# Minibinder design against a Zooshikella ganghwensis mobilization protein

The binder covers a largely helical surface on a mobilization protein from Zooshikella ganghwensis, possibly a single domain of it. A stretch rich in lysine and arginine leads into a hydrophobic patch bordered by polar side chains. All structures and binding changes described here come from computation, with no laboratory measurement.

Target sequence: MASEEVDQRLQKLKEKEKQLKAQIQAAEARVKEKQRKVETRQKIILGGAVLSLLKNEKNEAFKQQLLAKLNAIVTREADRKTLGLS

Starting binder, 84 residues: SNERFLIELLDFIPEAGNHSAAIHLTQAAAGGVDSDDVRRAAERLVRAIREGGSSDELKRHVREFARILFAGIPRSVEEAEANN

Predicted complex (target, then binder):
């Protein structure tokens, strides 16, 4: 009787541990998803602002300086192709 | 990171002498976020650019603006749930 009750309590605790681990993993996934959404929105905002500067800037010397700076700091090949960088 | 990218541009543009482009970038980045904290930080940076502060002073304002603008990224479960 006492040994069977201890075994049942241990099994119940193991099931609760499994449930808690699953809840933690789900919460971590939600955090990562929100991080990705915020980062994507920020990229859209920054990309829009930079493209606006390149499109609307009338000073050709400054445009070339800005393009040179972008060429130095944009390293991902896909981003470079999108912006027309060498 | 997006934060580093913005900081590098906002450091560069005033050094290149184009204060109006720096203000434009600041306002465009701030305008994409509905936050009073971001708006106020943008106004402080814009004022610093217009007043022609020292290079170090401008860099401090750029970093403050970037920090506040990017603070909306959740770093923990509590922040993610509070931001839902």
């Amino acid at each position: 009787m006492a040994s069977e009750e201890v075994d049942q309590r241990l099994q119940k605790l193991k099931e609760k541990e499994k449930q808690l681990k699953a809840q933690i993993q789900a919460a971590e996934a939600r955090v990562k998803e929100k991080q990705r959404k915020v980062e994507t929105r920020q990229k859209i905002i920054l990309g829009g602002a930079v493209l606006s500067l390149l499109k609307n800037e009338k000073n050709e010397a400054f445009k070339q300086q800005l393009l040179a700076k972008l060429n130095a700091i944009v390293t991902r090949e896909a981003d470079r192709k999108t912006l027309g960088l060498s | 990171s997006n934060e580093r990218f913005l900081i590098e541009l906002l450091d560069f543009i005033p050094e290149a002498g184009n204060h109006s482009a720096a203000i434009h970038l600041t306002q465009a980045a701030a305008g994409g976020v509905d936050s009073d904290d971001v708006r106020r930080a943008a106004e402080r940076l814009v004022r610093a650019i217009r007043e022609g502060g020292s290079s170090d002073e401008l860099k401090r304002h750029v970093r403050e603006f970037a920090r506040i603008l990017f603070a909306g990224i959740p770093r923990s479960v509590e922040e993610a749930e509070a931001n839902n």

At the start, binder helix 1 lies across target Leu46, Phe62, Leu66, Leu70 and Ile73. Helix 2 meets target Ala49, Ser52 and Leu53, and helix 4 follows the charged stretch. Each mutant is made from the current lead, initially this design, and compared with it. Edits always refer to the binder.

1. The edit p.Leu9Arg is predicted to make the binder bind far worse. Leu9, in helix 1, rests against target Leu70 and Ile73, whereas the mutant cannot be placed on the target with confidence. Arginine probably pays heavily for bringing a charge into this oily site. The starting design remains the lead.

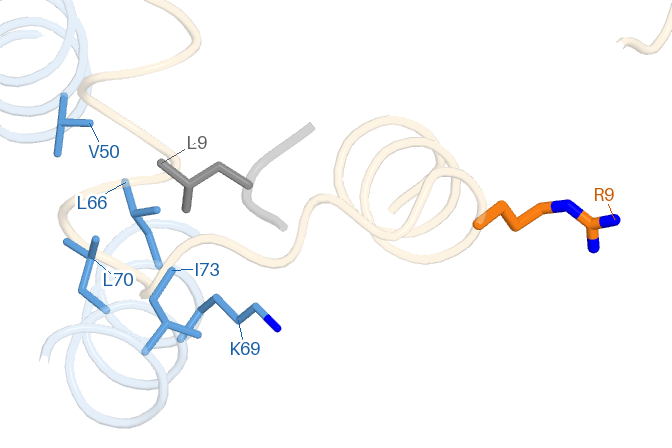
Close-up of p.Leu9Arg overlaid on the earlier pose, with the old side chain gray, the new one orange, and target residues, including Leu70 and Ile73, blue. Throughout, dashed lines are the polar contacts of just the one model drawn; the description keeps to bonds found in a majority of the models.

2. Placed in the current lead, p.Ala28Gln shifts predicted binding favorably. This helix 2 position touches target Ala49 both before and after, so the contacts do not explain the gain. Glutamine's longer, polar side chain may suit a spot near target Ser52. The edit is carried forward.

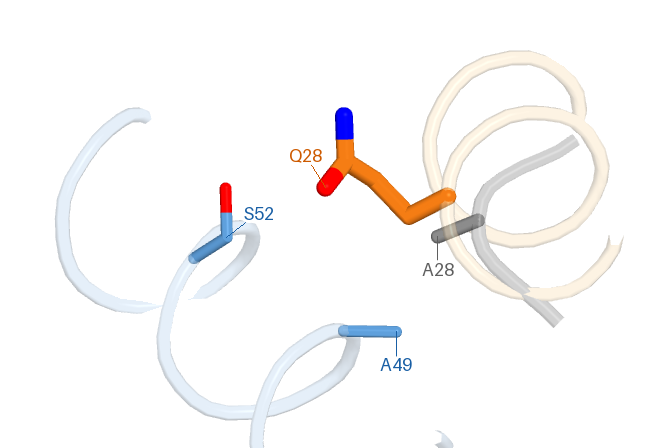
Close-up of p.Ala28Gln with target Ala49 and Ser52.

3. With the current lead as the baseline, p.Phe5Trp lowers computed affinity. Phe5, in helix 1, nestles among target Leu46, Val50, Leu70, Ile73 and Val74. Tryptophan retains only Leu46 and Ile73, and binder Phe70 also loses touch with target Leu46. The larger ring system seems to fit the hollow less well, and Phe5 stays.

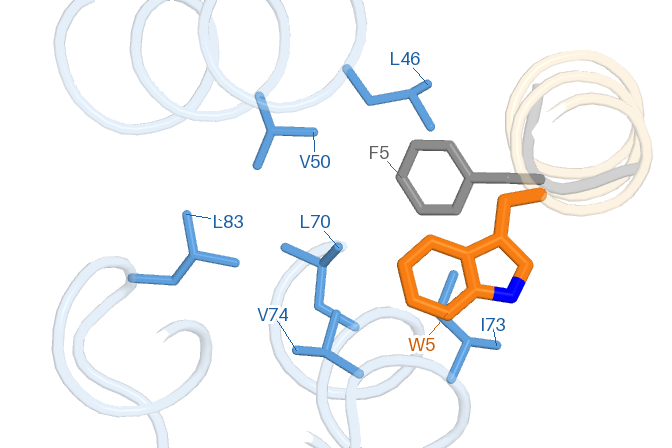
Close-up of p.Phe5Trp with target Leu46, Val50, Leu70, Ile73 and Val74.

4. Given p.Ala21Trp, the mutant is expected to fall far short of the current lead. Ala21, in helix 2, sits against target Phe62; with tryptophan, no reliable binding arrangement emerges. There is probably too little room for a bulky ring where a methyl group sat. The edit is dropped.

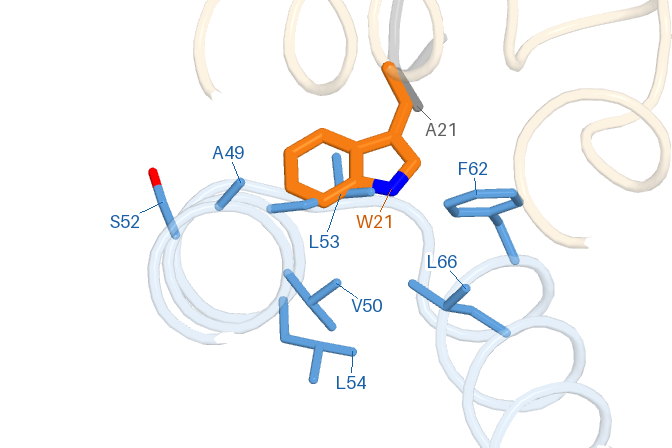
Close-up of p.Ala21Trp overlaid on the earlier pose, with target residues including Leu53, Phe62 and Leu66.

5. The p.Glu81Asp mutant is predicted to gain affinity. Glu81, in helix 4, pairs with target Arg30 in the starting design but has no consistent partner in the current lead. The shorter aspartate forms a salt bridge with target Lys37. Helix 2 also gains contacts: binder His24 with target Asn56, Leu25 with Val50, and Gln28 with Ser52. The benefit may reflect both the charge pair and closer seating overall. This mutant becomes the lead.

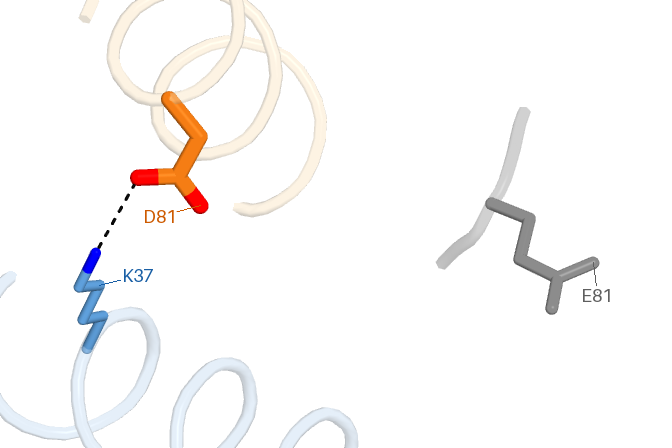
Close-up of p.Glu81Asp with target Lys37, the old binder overlaid on the new pose.

6. The affinity of p.Asn2Leu is estimated to be far lower than that of the current lead. Asn2, at the start of helix 1, hydrogen-bonds to target Gln42 and touches Leu46. Leucine still meets these residues and adds target Lys43, but cannot make the hydrogen bond, and binder Phe5 slips off target Leu46. The polar link apparently matters more than added nonpolar contact. Asn2 is retained.

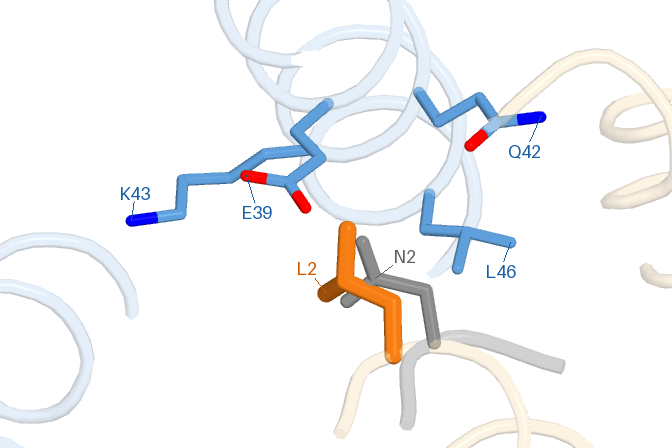
Close-up of p.Asn2Leu with target Glu39, Gln42, Lys43 and Leu46.

7. In the model, p.His24Thr makes binding far worse. His24, in helix 2, hydrogen-bonds to target Ser52 and leans on Leu53 and Asn56. Threonine, though polar, is probably too short and holds no lasting contact. Binder Asn2 also loses its hold on target Gln42 and Leu46, while binder Pro74 picks up target Lys34, suggesting a wider shift. The lead is unchanged.

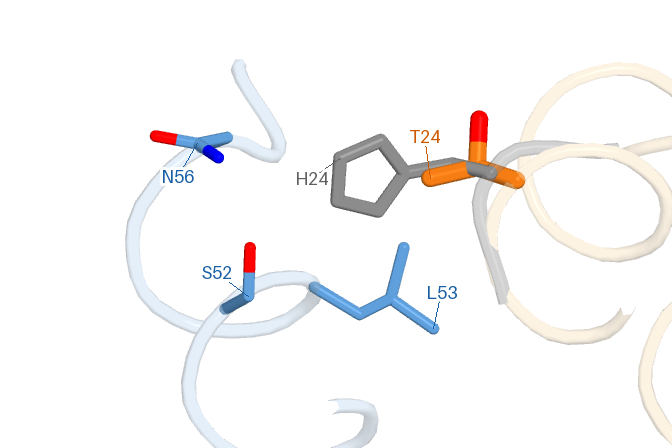
Close-up of p.His24Thr with target Ser52, Leu53 and Asn56.

8. Introducing p.Ala21Pro causes a large unfavorable shift in predicted binding. Alanine's contact with target Phe62 gives way to a complex too uncertain to interpret. Proline is compact, but it lacks a backbone NH and may distort the beginning of helix 2. Together with the tryptophan result, this suggests the site needs both small size and an undisturbed backbone. Ala21 stays.

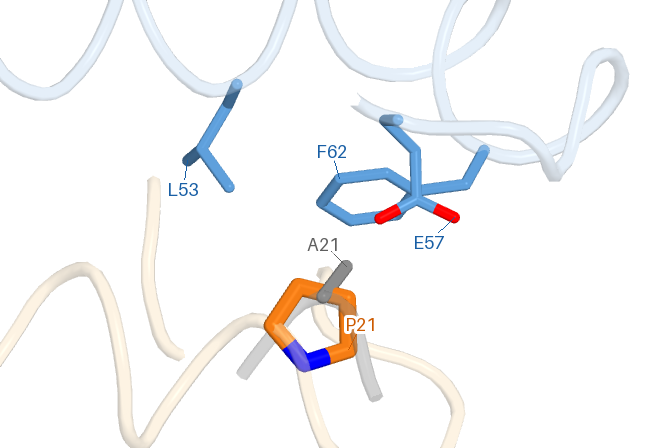
Close-up of p.Ala21Pro with target Leu53, Glu57 and Phe62.

9. Relative to the current lead, p.Phe5Leu keeps computed affinity near baseline. Leucine holds target Leu46, Ile73 and Val74 but gives up Val50 and Leu70, and binder Asn2 and Phe70 lose contact with target Leu46. These losses cost little, so an aromatic ring appears dispensable here. Unlike tryptophan, leucine preserves the contact with Val74. The edit is not adopted.

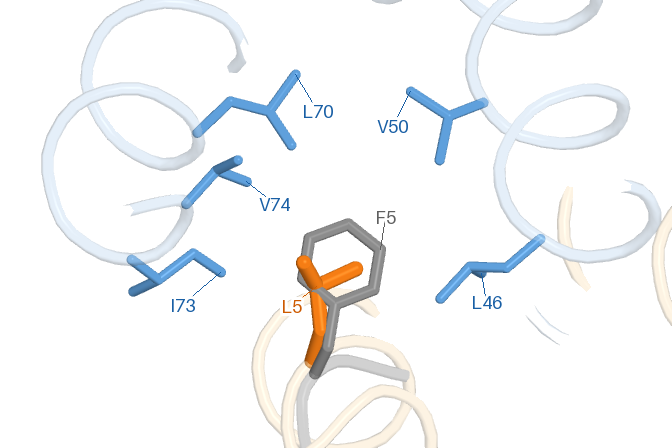
Close-up of p.Phe5Leu with target Leu46, Val50, Leu70, Ile73 and Val74.

10. With p.Glu8Leu, the mutant is expected to bind far more weakly than the current lead. Glu8, in helix 1, forms a salt bridge with target Lys69 and lies against Ile73. The leucine version has no dependable modelled position on the target. Removing the charge pair beside the hydrophobic patch is the likely cause, and Glu8 is kept.

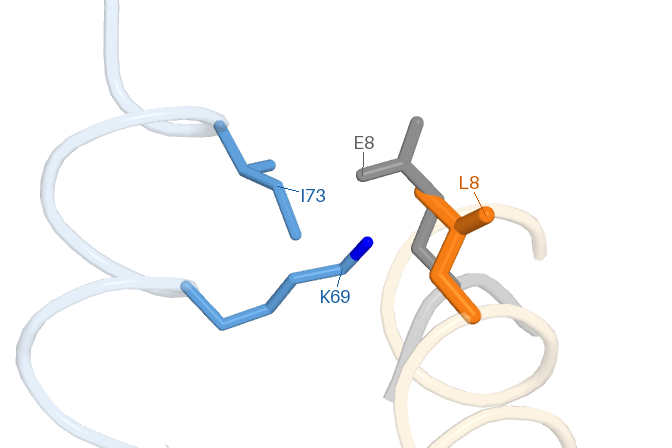
Close-up of p.Glu8Leu with target Lys69 and Ile73.

11. The p.Phe5Met mutant is predicted to keep roughly the affinity of the current lead. Like leucine, methionine touches target Leu46, Ile73 and Val74 but not Val50 or Leu70, and binder Asn2 and Phe70 again leave target Leu46. The hollow seems to accept medium-sized hydrophobic side chains of different shapes. The lead retains Phe5.

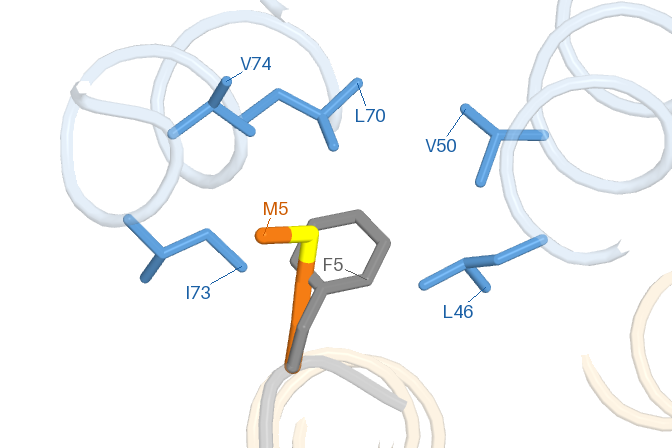
Close-up of p.Phe5Met with target Leu46, Val50, Leu70, Ile73 and Val74.

12. For p.Leu9Trp, estimated affinity is far lower than that of the current lead. Leucine's fit against target Leu70 and Ile73 is replaced by an unresolved binding mode. Tryptophan is hydrophobic yet fares poorly, as arginine does, so size probably matters here as well as polarity. The edit is discarded.

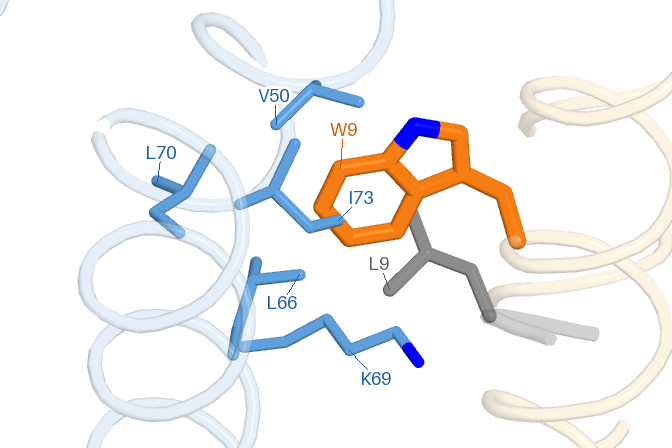
Close-up of p.Leu9Trp with target Val50, Leu66, Lys69, Leu70 and Ile73.

13. The edit p.Gln28Glu makes little difference to predicted binding. Glutamate has nearly the same shape as glutamine and likewise touches target Ala49 and Ser52. Reach seems to count for more than charge at this helix 2 position. Gln28 remains in the lead.

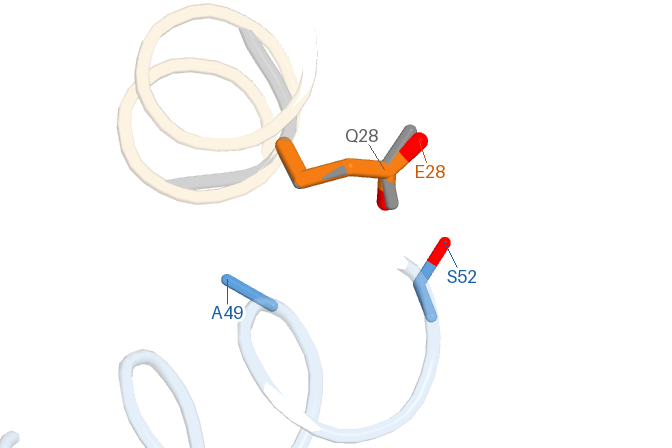
Close-up of p.Gln28Glu with target Ala49 and Ser52.

14. Added to the current lead, p.Pro74Glu moves modelled binding in a favorable direction. Pro74, in helix 4, touches only target Val38. Glutamate keeps that contact and extends to target Lys34, forming a salt bridge. The acid plausibly complements this basic stretch, and removing proline may also ease the helix. The edit joins the lead.

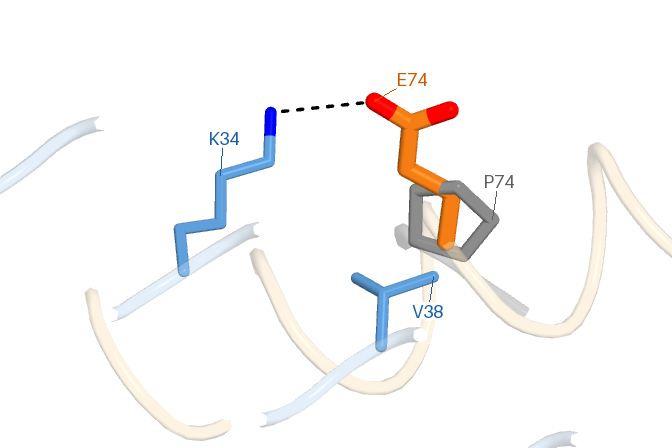
Close-up of p.Pro74Glu with target Lys34 and Val38.

15. Against the current lead, p.Asn18Val sharply lowers predicted affinity. Asn18, in the loop between helices 1 and 2, hydrogen-bonds to target Glu57 and touches Phe62. With valine, the placement of the binder becomes uncertain. Its side chain cannot donate a hydrogen bond, and its branching may also strain the loop. Asn18 is kept.

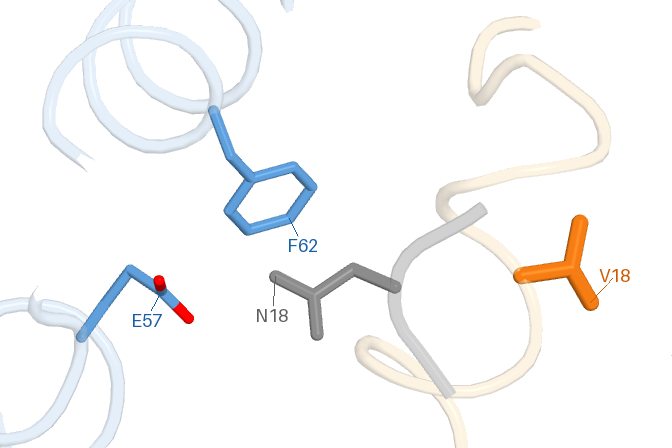
Close-up of p.Asn18Val overlaid on the earlier pose, with target Glu57 and Phe62.

16. Given p.Val77Glu, the mutant is expected to roughly equal the current lead in binding. Val77, in helix 4, lies against target Lys37, Val38 and Arg41. Glutamate keeps Val38 and Arg41 without forming a salt bridge, while binder Glu74 loses its pairing with target Lys34. Extra negative charge apparently brings no net benefit here, and the edit is left out.

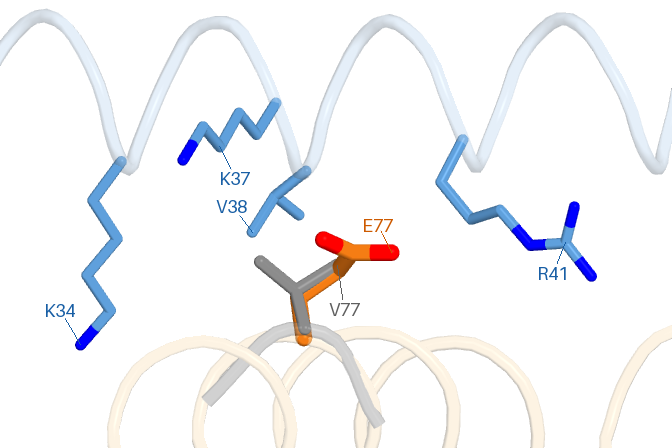
Close-up of p.Val77Glu with target Lys34, Lys37, Val38 and Arg41.

## Final design

The best design overall is p.Ala28Gln + p.Pro74Glu + p.Glu81Asp. It is predicted to bind far better than the starting design, with a confidently modelled interface. In this model, binder Gln28 also hydrogen-bonds to target Ser52, and binder Glu78 joins Glu74 in pairing with target Lys34.

Final sequence: SNERFLIELLDFIPEAGNHSAAIHLTQQAAGGVDSDDVRRAAERLVRAIREGGSSDELKRHVREFARILFAGIERSVEEADANN

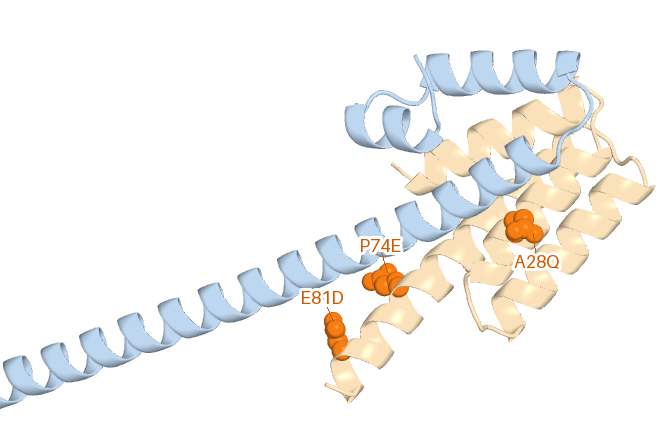
The whole final complex, with the target pale blue, the binder pale orange, and side chains that differ from the start shown as orange spheres.

## What the target wants from a binder

On the hydrophobic patch, the predictions favor nonpolar side chains of the appropriate size: leucine at binder position 9 against target Leu70 and Ile73, alanine at 21 against target Phe62, and phenylalanine, leucine or methionine at 5. They disfavor tryptophan at any of these positions, arginine at 9 and proline at 21.

Around the patch, they favor keeping the polar links from binder Asn2 to target Gln42, Glu8 to Lys69, Asn18 to Glu57, and His24 to Ser52. Nonpolar replacements at 2, 8 and 18, or the short threonine at 24, all carry a large predicted cost. Position 28 does better with glutamine than alanine, and glutamate serves about equally well.

Along the basic stretch, the predictions favor acids on helix 4 that can reach a partner, as binder Glu74 does with target Lys34 and binder Asp81 with target Lys37. Placement appears to matter more than total charge, since another glutamate at 77 offers no predicted gain.